The target was a bacterial endonuclease, possibly a single domain of the enzyme. Its binding site combined a helical surface rich in basic side chains with a short loop and an acidic strand edge.

Target sequence: MVYLLHFDKPFHHANHYIGFTDEKLEQRLERHKSGDGARILRAITKAGIEFEVARTWEDGDRNFERWLKNQKKASRFCPICQARAKKNRGETANESH

Starting nanobody (VHH) sequence: EVQLLESGGGEVQPGGSLRLSCAASGFTFRNYPMSWYRQAPGKQREWVSEITARGSTDYAESVKGRFTISRDNAKNTLYLQMSSLRAEDTAVYYCAKLNIDGGTRVRLHWGQGTLVTVKP

Nothing was measured experimentally: all structures and binding effects were computational predictions. Residues are numbered sequentially along each chain, not by an antibody scheme. Each candidate carried mutations in the binder and was compared with the running best, initially the starting design.

## Candidate 1: position 104

Threonine 104, whose backbone hydrogen-bonded CDR3 to target Val53, was mutated to leucine. The predicted effect on binding was unfavorable. The variant could not be placed reliably on the target, so contacts offered no explanation, although a larger, nonpolar side chain may have fitted poorly.

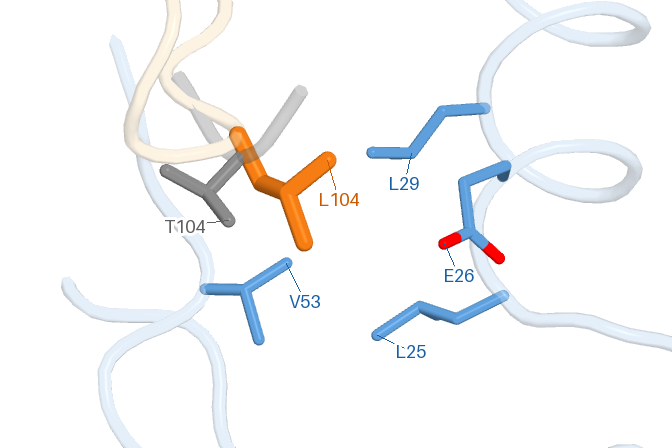
Threonine 104 to leucine, with the old side chain in gray, the new one in orange, and target Leu25, Glu26, Leu29 and Val53 in blue. In every panel, a dashed line is a polar contact in that particular model; only those that persist from model to model count as bonds in the text.

## Candidate 2: positions 50, 106 and 107

The mutations were glutamate 50 to tyrosine in CDR2, with valine 106 to aspartate and arginine 107 to asparagine in CDR3. Binder Glu50 had formed a salt bridge with target Arg42, Val106 had backbone-bonded to and packed against target Phe51, and Arg107 had paired with target Glu50. The interface was predicted to be far worse than that of the running best. No dependable binding mode emerged, plausibly because two charge pairs and a nonpolar contact were removed together.

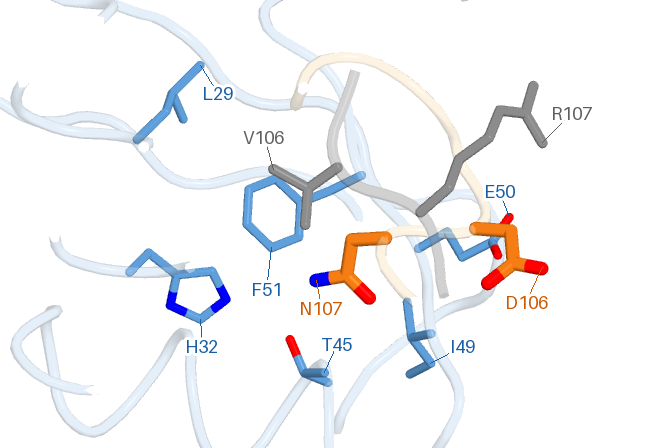
Valine 106 to aspartate and arginine 107 to asparagine, overlaid on the earlier pose near target Glu50 and Phe51.

## Candidate 3: position 106

Valine 106, the partner of target Phe51, was mutated to histidine. The modelled complex bound far less tightly than the running best. Its geometry was uncertain, but the result suggested that a polar ring was poorly tolerated where the two backbones paired.

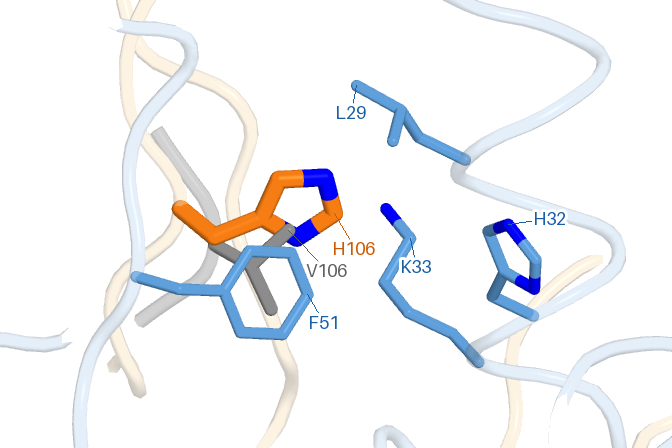
Valine 106 to histidine, with target Leu29, His32, Lys33 and Phe51.

## Candidate 4: position 108

Leucine 108 in CDR3, which made a backbone hydrogen bond to target Glu50, was mutated to phenylalanine. The predicted affinity exceeded that of the running best, and the mutation was carried forward. Phe108 kept the bond and added packing against target Thr45, Gly48 and Glu50, while binder Arg107 gained a salt bridge to target Glu52. The flat ring probably covered the surface around the glycine better than leucine had.

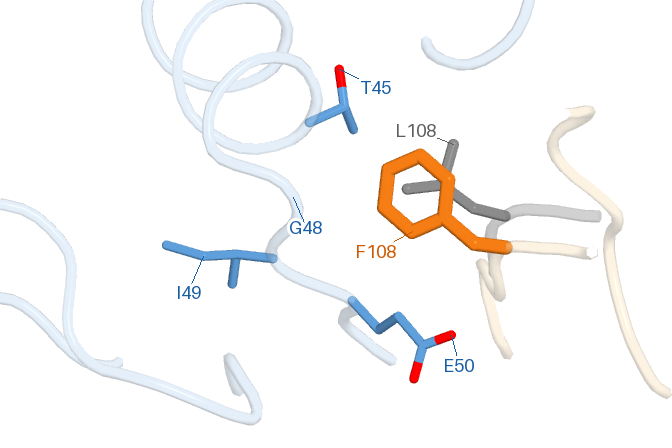
Leucine 108 to phenylalanine, with target Thr45, Gly48, Ile49 and Glu50.

## Candidate 5: positions 32, 58 and 100

This candidate combined tyrosine 32 to asparagine (CDR1), aspartate 58 to isoleucine (CDR2) and isoleucine 100 to alanine (CDR3). Tyr32 had rested on target Lys33, Asp58 had paired with target Lys46, and Ile100 had covered target Leu29, Glu30 and Lys33. Given these mutations, the nanobody was expected to bind worse. The pose shifted, Asn32 made no stable contact, Ile58 and Ala100 only grazed the target, and binder Arg107 lost its bridge to target Glu52. Any of these losses could have contributed.

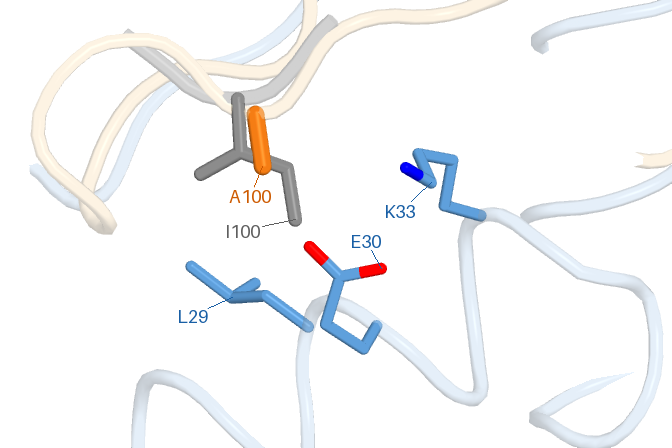
Isoleucine 100 to alanine, with target Leu29, Glu30 and Lys33.

## Candidate 6: position 104

Threonine 104, which lay against target Val53 and bonded to its backbone, was mutated to serine. Computed affinity showed little departure from the running best, which was retained. Ser104 kept both interactions, so the threonine methyl group appeared dispensable. Elsewhere, binder Leu98 lost its packing on target Lys33, and Arg107 its bridge to target Glu52, without evident cost.

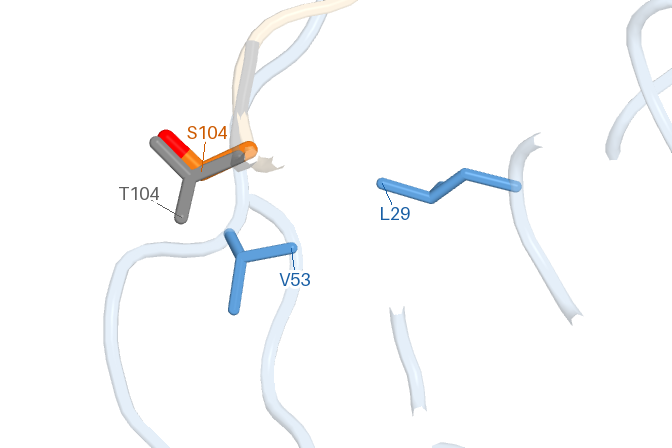
Threonine 104 to serine, with target Leu29 and Val53.

## Candidate 7: position 108

Phenylalanine 108, which covered target Thr45, Gly48 and Glu50, was mutated to lysine. The predicted effect on binding was strongly unfavorable. No reliable pose was obtained. A flexible, charged chain apparently could not replace the ring, even with a target glutamate nearby.

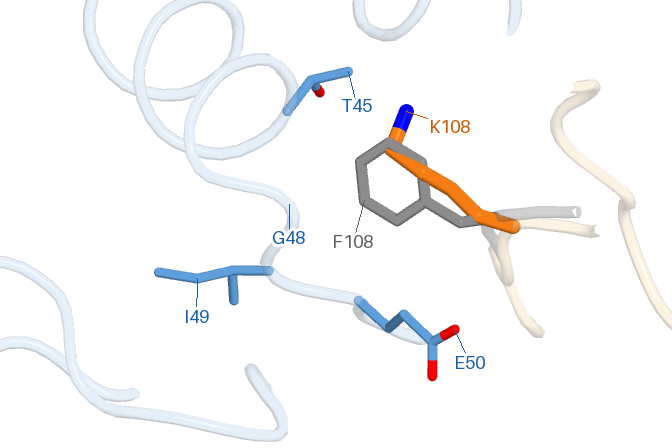
Phenylalanine 108 to lysine, with target Thr45, Gly48, Ile49 and Glu50.

## Candidate 8: position 108

Phenylalanine 108 was next mutated to valine, on the same target patch. The modelled interface was far worse than that of the running best. Val108 preserved the backbone bond to target Glu50 but lost the packing, and binder Arg107 no longer bridged to target Glu52. Hydrophobicity alone seemed insufficient without the reach of a larger side chain.

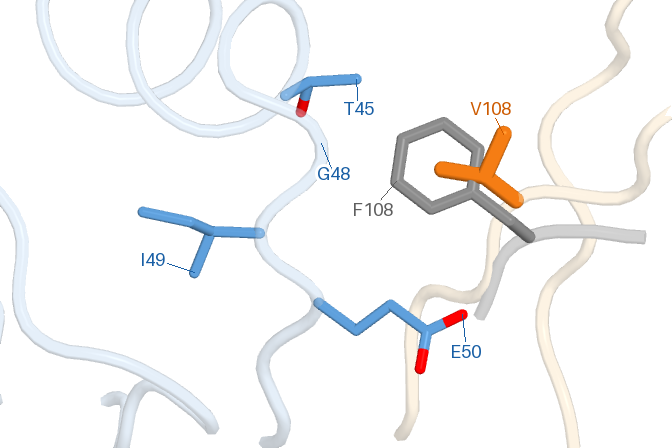
Phenylalanine 108 to valine, with target Thr45, Gly48, Ile49 and Glu50.

## Candidate 9: position 98

Leucine 98 in CDR3, which touched target Lys33 and Thr45, was mutated to aspartate. The complex was predicted to be less tight than that of the running best. Asp98 formed a salt bridge with Lys33 but left Thr45. Binder Arg105 gained bridges to target Asp8 and Glu50, and Ile100 reached target Glu26, whereas binder Arg107 lost its bridges and Tyr32 its packing. The new charge pairs apparently did not compensate for these losses.

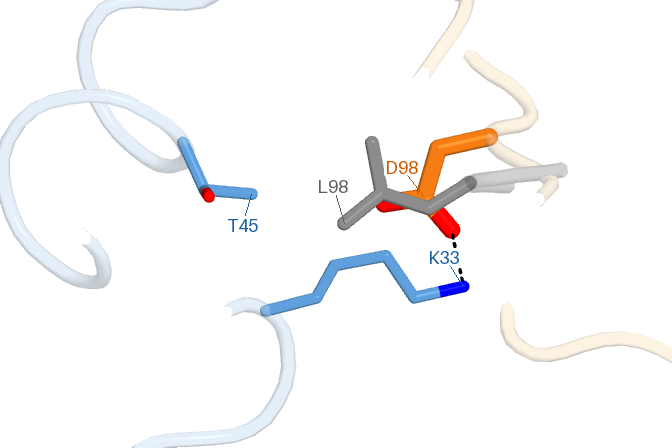
Leucine 98 to aspartate, with target Lys33 and Thr45.

## Candidate 10: positions 105, 107 and 108

The mutations were arginine 105 to histidine, arginine 107 to histidine and phenylalanine 108 to glutamate. Between them, the arginines had paired with target Glu50 and Glu52, and the ring had covered the adjoining loop. Predicted affinity trailed that of the running best by a wide margin. The variant had no trustworthy placement, perhaps because it traded positive charge and aromatic packing for an acid facing an acidic strand.

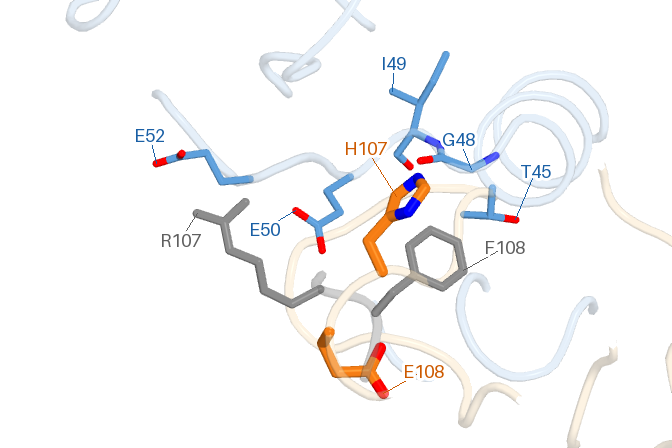
Phenylalanine 108 to glutamate and arginine 107 to histidine, overlaid on the earlier pose near target Thr45, Glu50 and Glu52.

## Candidate 11: position 106

Valine 106, seated against target Phe51, was mutated to tryptophan. With this mutation, the nanobody was expected to bind much worse. The complex could not be modelled with confidence. Together with the histidine result, this suggested too little room for a ring.

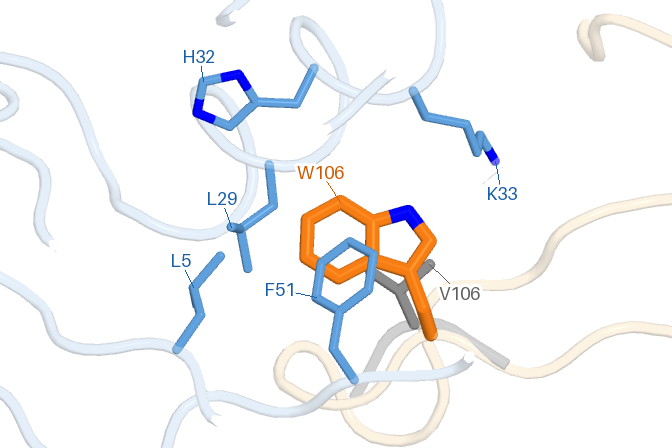
Valine 106 to tryptophan, with target Leu29, His32, Lys33 and Phe51.

## Candidate 12: positions 32, 100 and 105

This candidate combined tyrosine 32 to aspartate, isoleucine 100 to methionine and arginine 105 to asparagine. Tyr32 had contacted target Lys33, Ile100 had contacted target Leu29, Glu30 and Lys33, and Arg105 had bridged to target Glu52. Computed affinity improved over the running best, and all three mutations were carried forward. Asp32 formed a salt bridge with Lys33, Met100 lay against Leu29 and Glu30, and Asn105 touched Glu52 without a charge pair. Binder Asp58 also gained a bridge to target Arg42. Better charge matching with the helices may have helped, but no mutation was isolated.

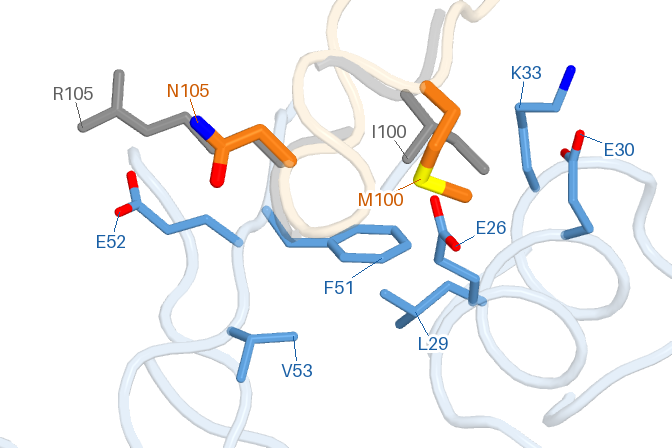
Isoleucine 100 to methionine and arginine 105 to asparagine, with target Leu29, Glu30, Lys33 and Glu52.

## Candidate 13: position 105

Asparagine 105, which touched target Glu52, was mutated back to arginine. The predicted effect on binding was favorable, and this candidate became the running best. Arg105 restored the salt bridge to Glu52, the likely source of the gain. The preceding improvement therefore probably came from Asp32, Met100 or both.

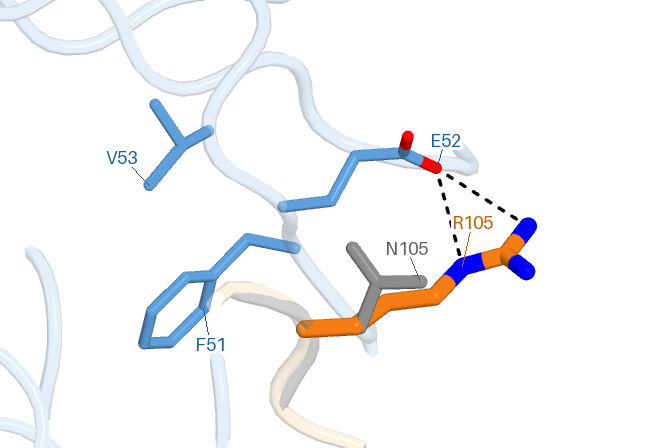
Asparagine 105 to arginine, with target Phe51, Glu52 and Val53.

## Candidate 14: position 107

Arginine 107, which packed against and bridged to target Glu50, was mutated to tyrosine. The interface was predicted to be about equal to that of the running best, so arginine stayed. Tyr107 kept the packing, while binder Arg105 switched its bridge from target Glu52 to Glu50, possibly cushioning the loss of charge.

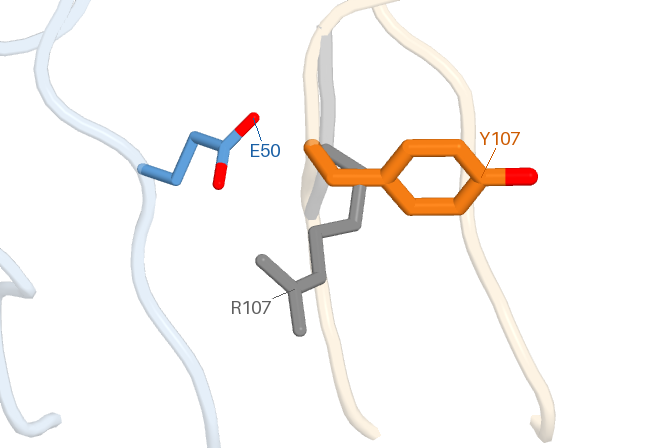
Arginine 107 to tyrosine, with target Glu50.

## Candidate 15: positions 50, 98 and 105

The mutations were glutamate 50 to aspartate, leucine 98 to asparagine and arginine 105 to lysine. Binder Glu50 had paired with target Arg42, Leu98 had touched target Lys33 and Thr45, and Arg105 had paired with target Glu52. The modelled complex bound much less tightly than the running best. Asp50 kept its bridge, and Asn98 hydrogen-bonded to the Lys33 backbone but left Thr45. Lys105 touched Glu52 without bridging, and binder Phe108 lost its packing on target Glu50. Conserving charge was apparently not enough, although the individual effects were unresolved.

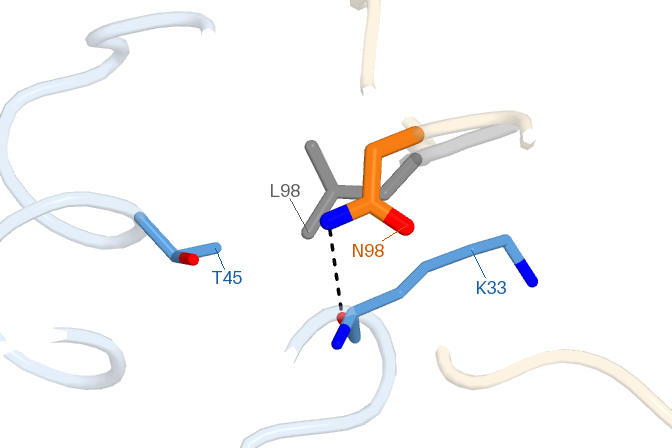
Leucine 98 to asparagine, with target Lys33 and Thr45.

## Candidate 16: positions 98, 104 and 107

This candidate combined leucine 98 to glutamate, threonine 104 to tryptophan and arginine 107 to serine. Leu98 had contacted target Lys33 and Thr45, Thr104 target Val53, and Arg107 target Glu50. Predicted affinity fell far below that of the running best. No credible pose was available to explain this, but the result agreed with the earlier penalties for an acid at 98 and bulk at 104.

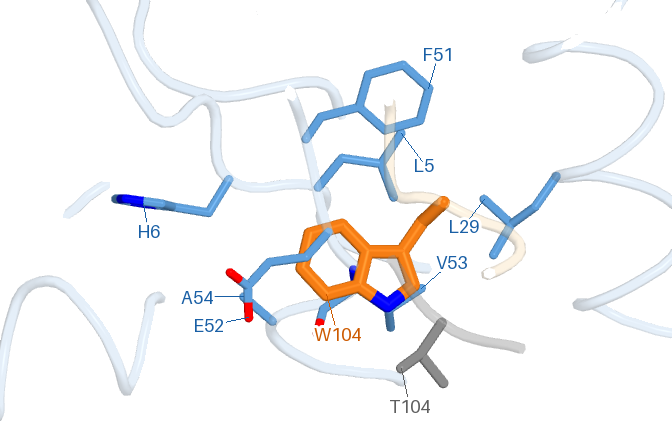
Threonine 104 to tryptophan, overlaid on the earlier pose near target Leu29, Phe51, Glu52 and Val53.

## Candidate 17: positions 58, 104 and 108

The mutations were aspartate 58 to asparagine, threonine 104 to aspartate and phenylalanine 108 to tryptophan. Asp58 had bridged to target Arg42 and Lys46, Thr104 had bonded to target Val53, and Phe108 had covered target Thr45, Gly48 and Glu50. So mutated, the nanobody was expected to bind far worse. It adopted a different pose: Asn58 brushed target Asn70, Asp104 paired with target Arg55, and Trp108 contacted target Asp61, Asn63, Phe64 and Trp67. The move suggested that the combination no longer suited the original site.

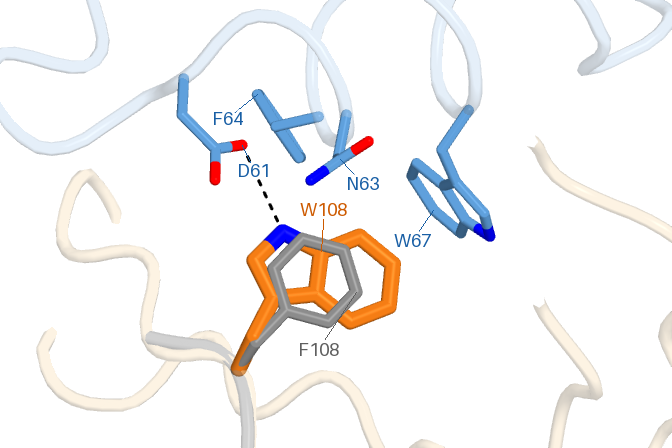
Phenylalanine 108 to tryptophan, with the old binder overlaid on the new pose near target Asp61, Asn63, Phe64 and Trp67.

## Overall best design and target preferences

Candidate 13 was the best overall and was predicted to bind far better than the start, with a confidently modelled interface. It carried tyrosine 32 to aspartate, isoleucine 100 to methionine and leucine 108 to phenylalanine.

Final sequence: EVQLLESGGGEVQPGGSLRLSCAASGFTFRNDPMSWYRQAPGKQREWVSEITARGSTDYAESVKGRFTISRDNAKNTLYLQMSSLRAEDTAVYYCAKLNMDGGTRVRFHWGQGTLVTVKP

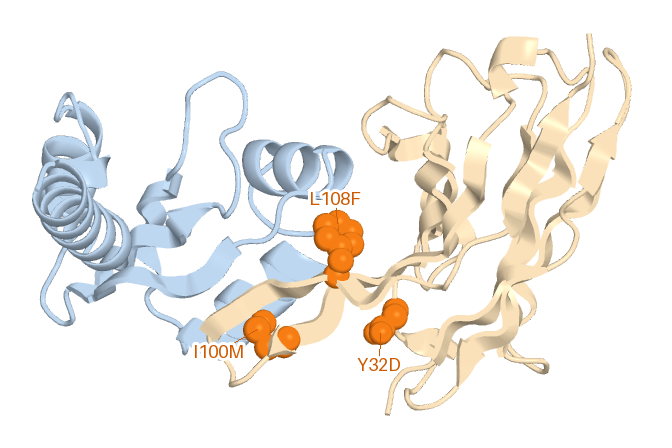
The final complex, with the target in pale blue, the binder in pale orange and side chains differing from the start as orange spheres.

The predictions favored a CDR3 whose backbone paired with the target strand at Phe51 and Val53. Along this stretch of the binder, they preferred a small polar residue at 104, compact valine at 106, arginine at 105 opposite target Glu52, and phenylalanine at 108 over target Thr45 and Gly48. Position 107 accepted arginine or tyrosine.

Against the helices, the favored design placed nonpolar Leu98 and Met100, with binder Glu50 and Asp58 facing target Arg42 and Lys46. Framework Tyr37 and Trp47 also contacted this surface but were never varied. Binder Asp32 was favored only jointly with Met100, and its bridge to target Lys33 was not evident in the final model, where binder Lys97 lay close to that like charge.

The predictions argued against rings at 106, bulk at 104, short or charged side chains at 108, and exchanging the packing of Leu98 for an acid, even one that formed a new salt bridge.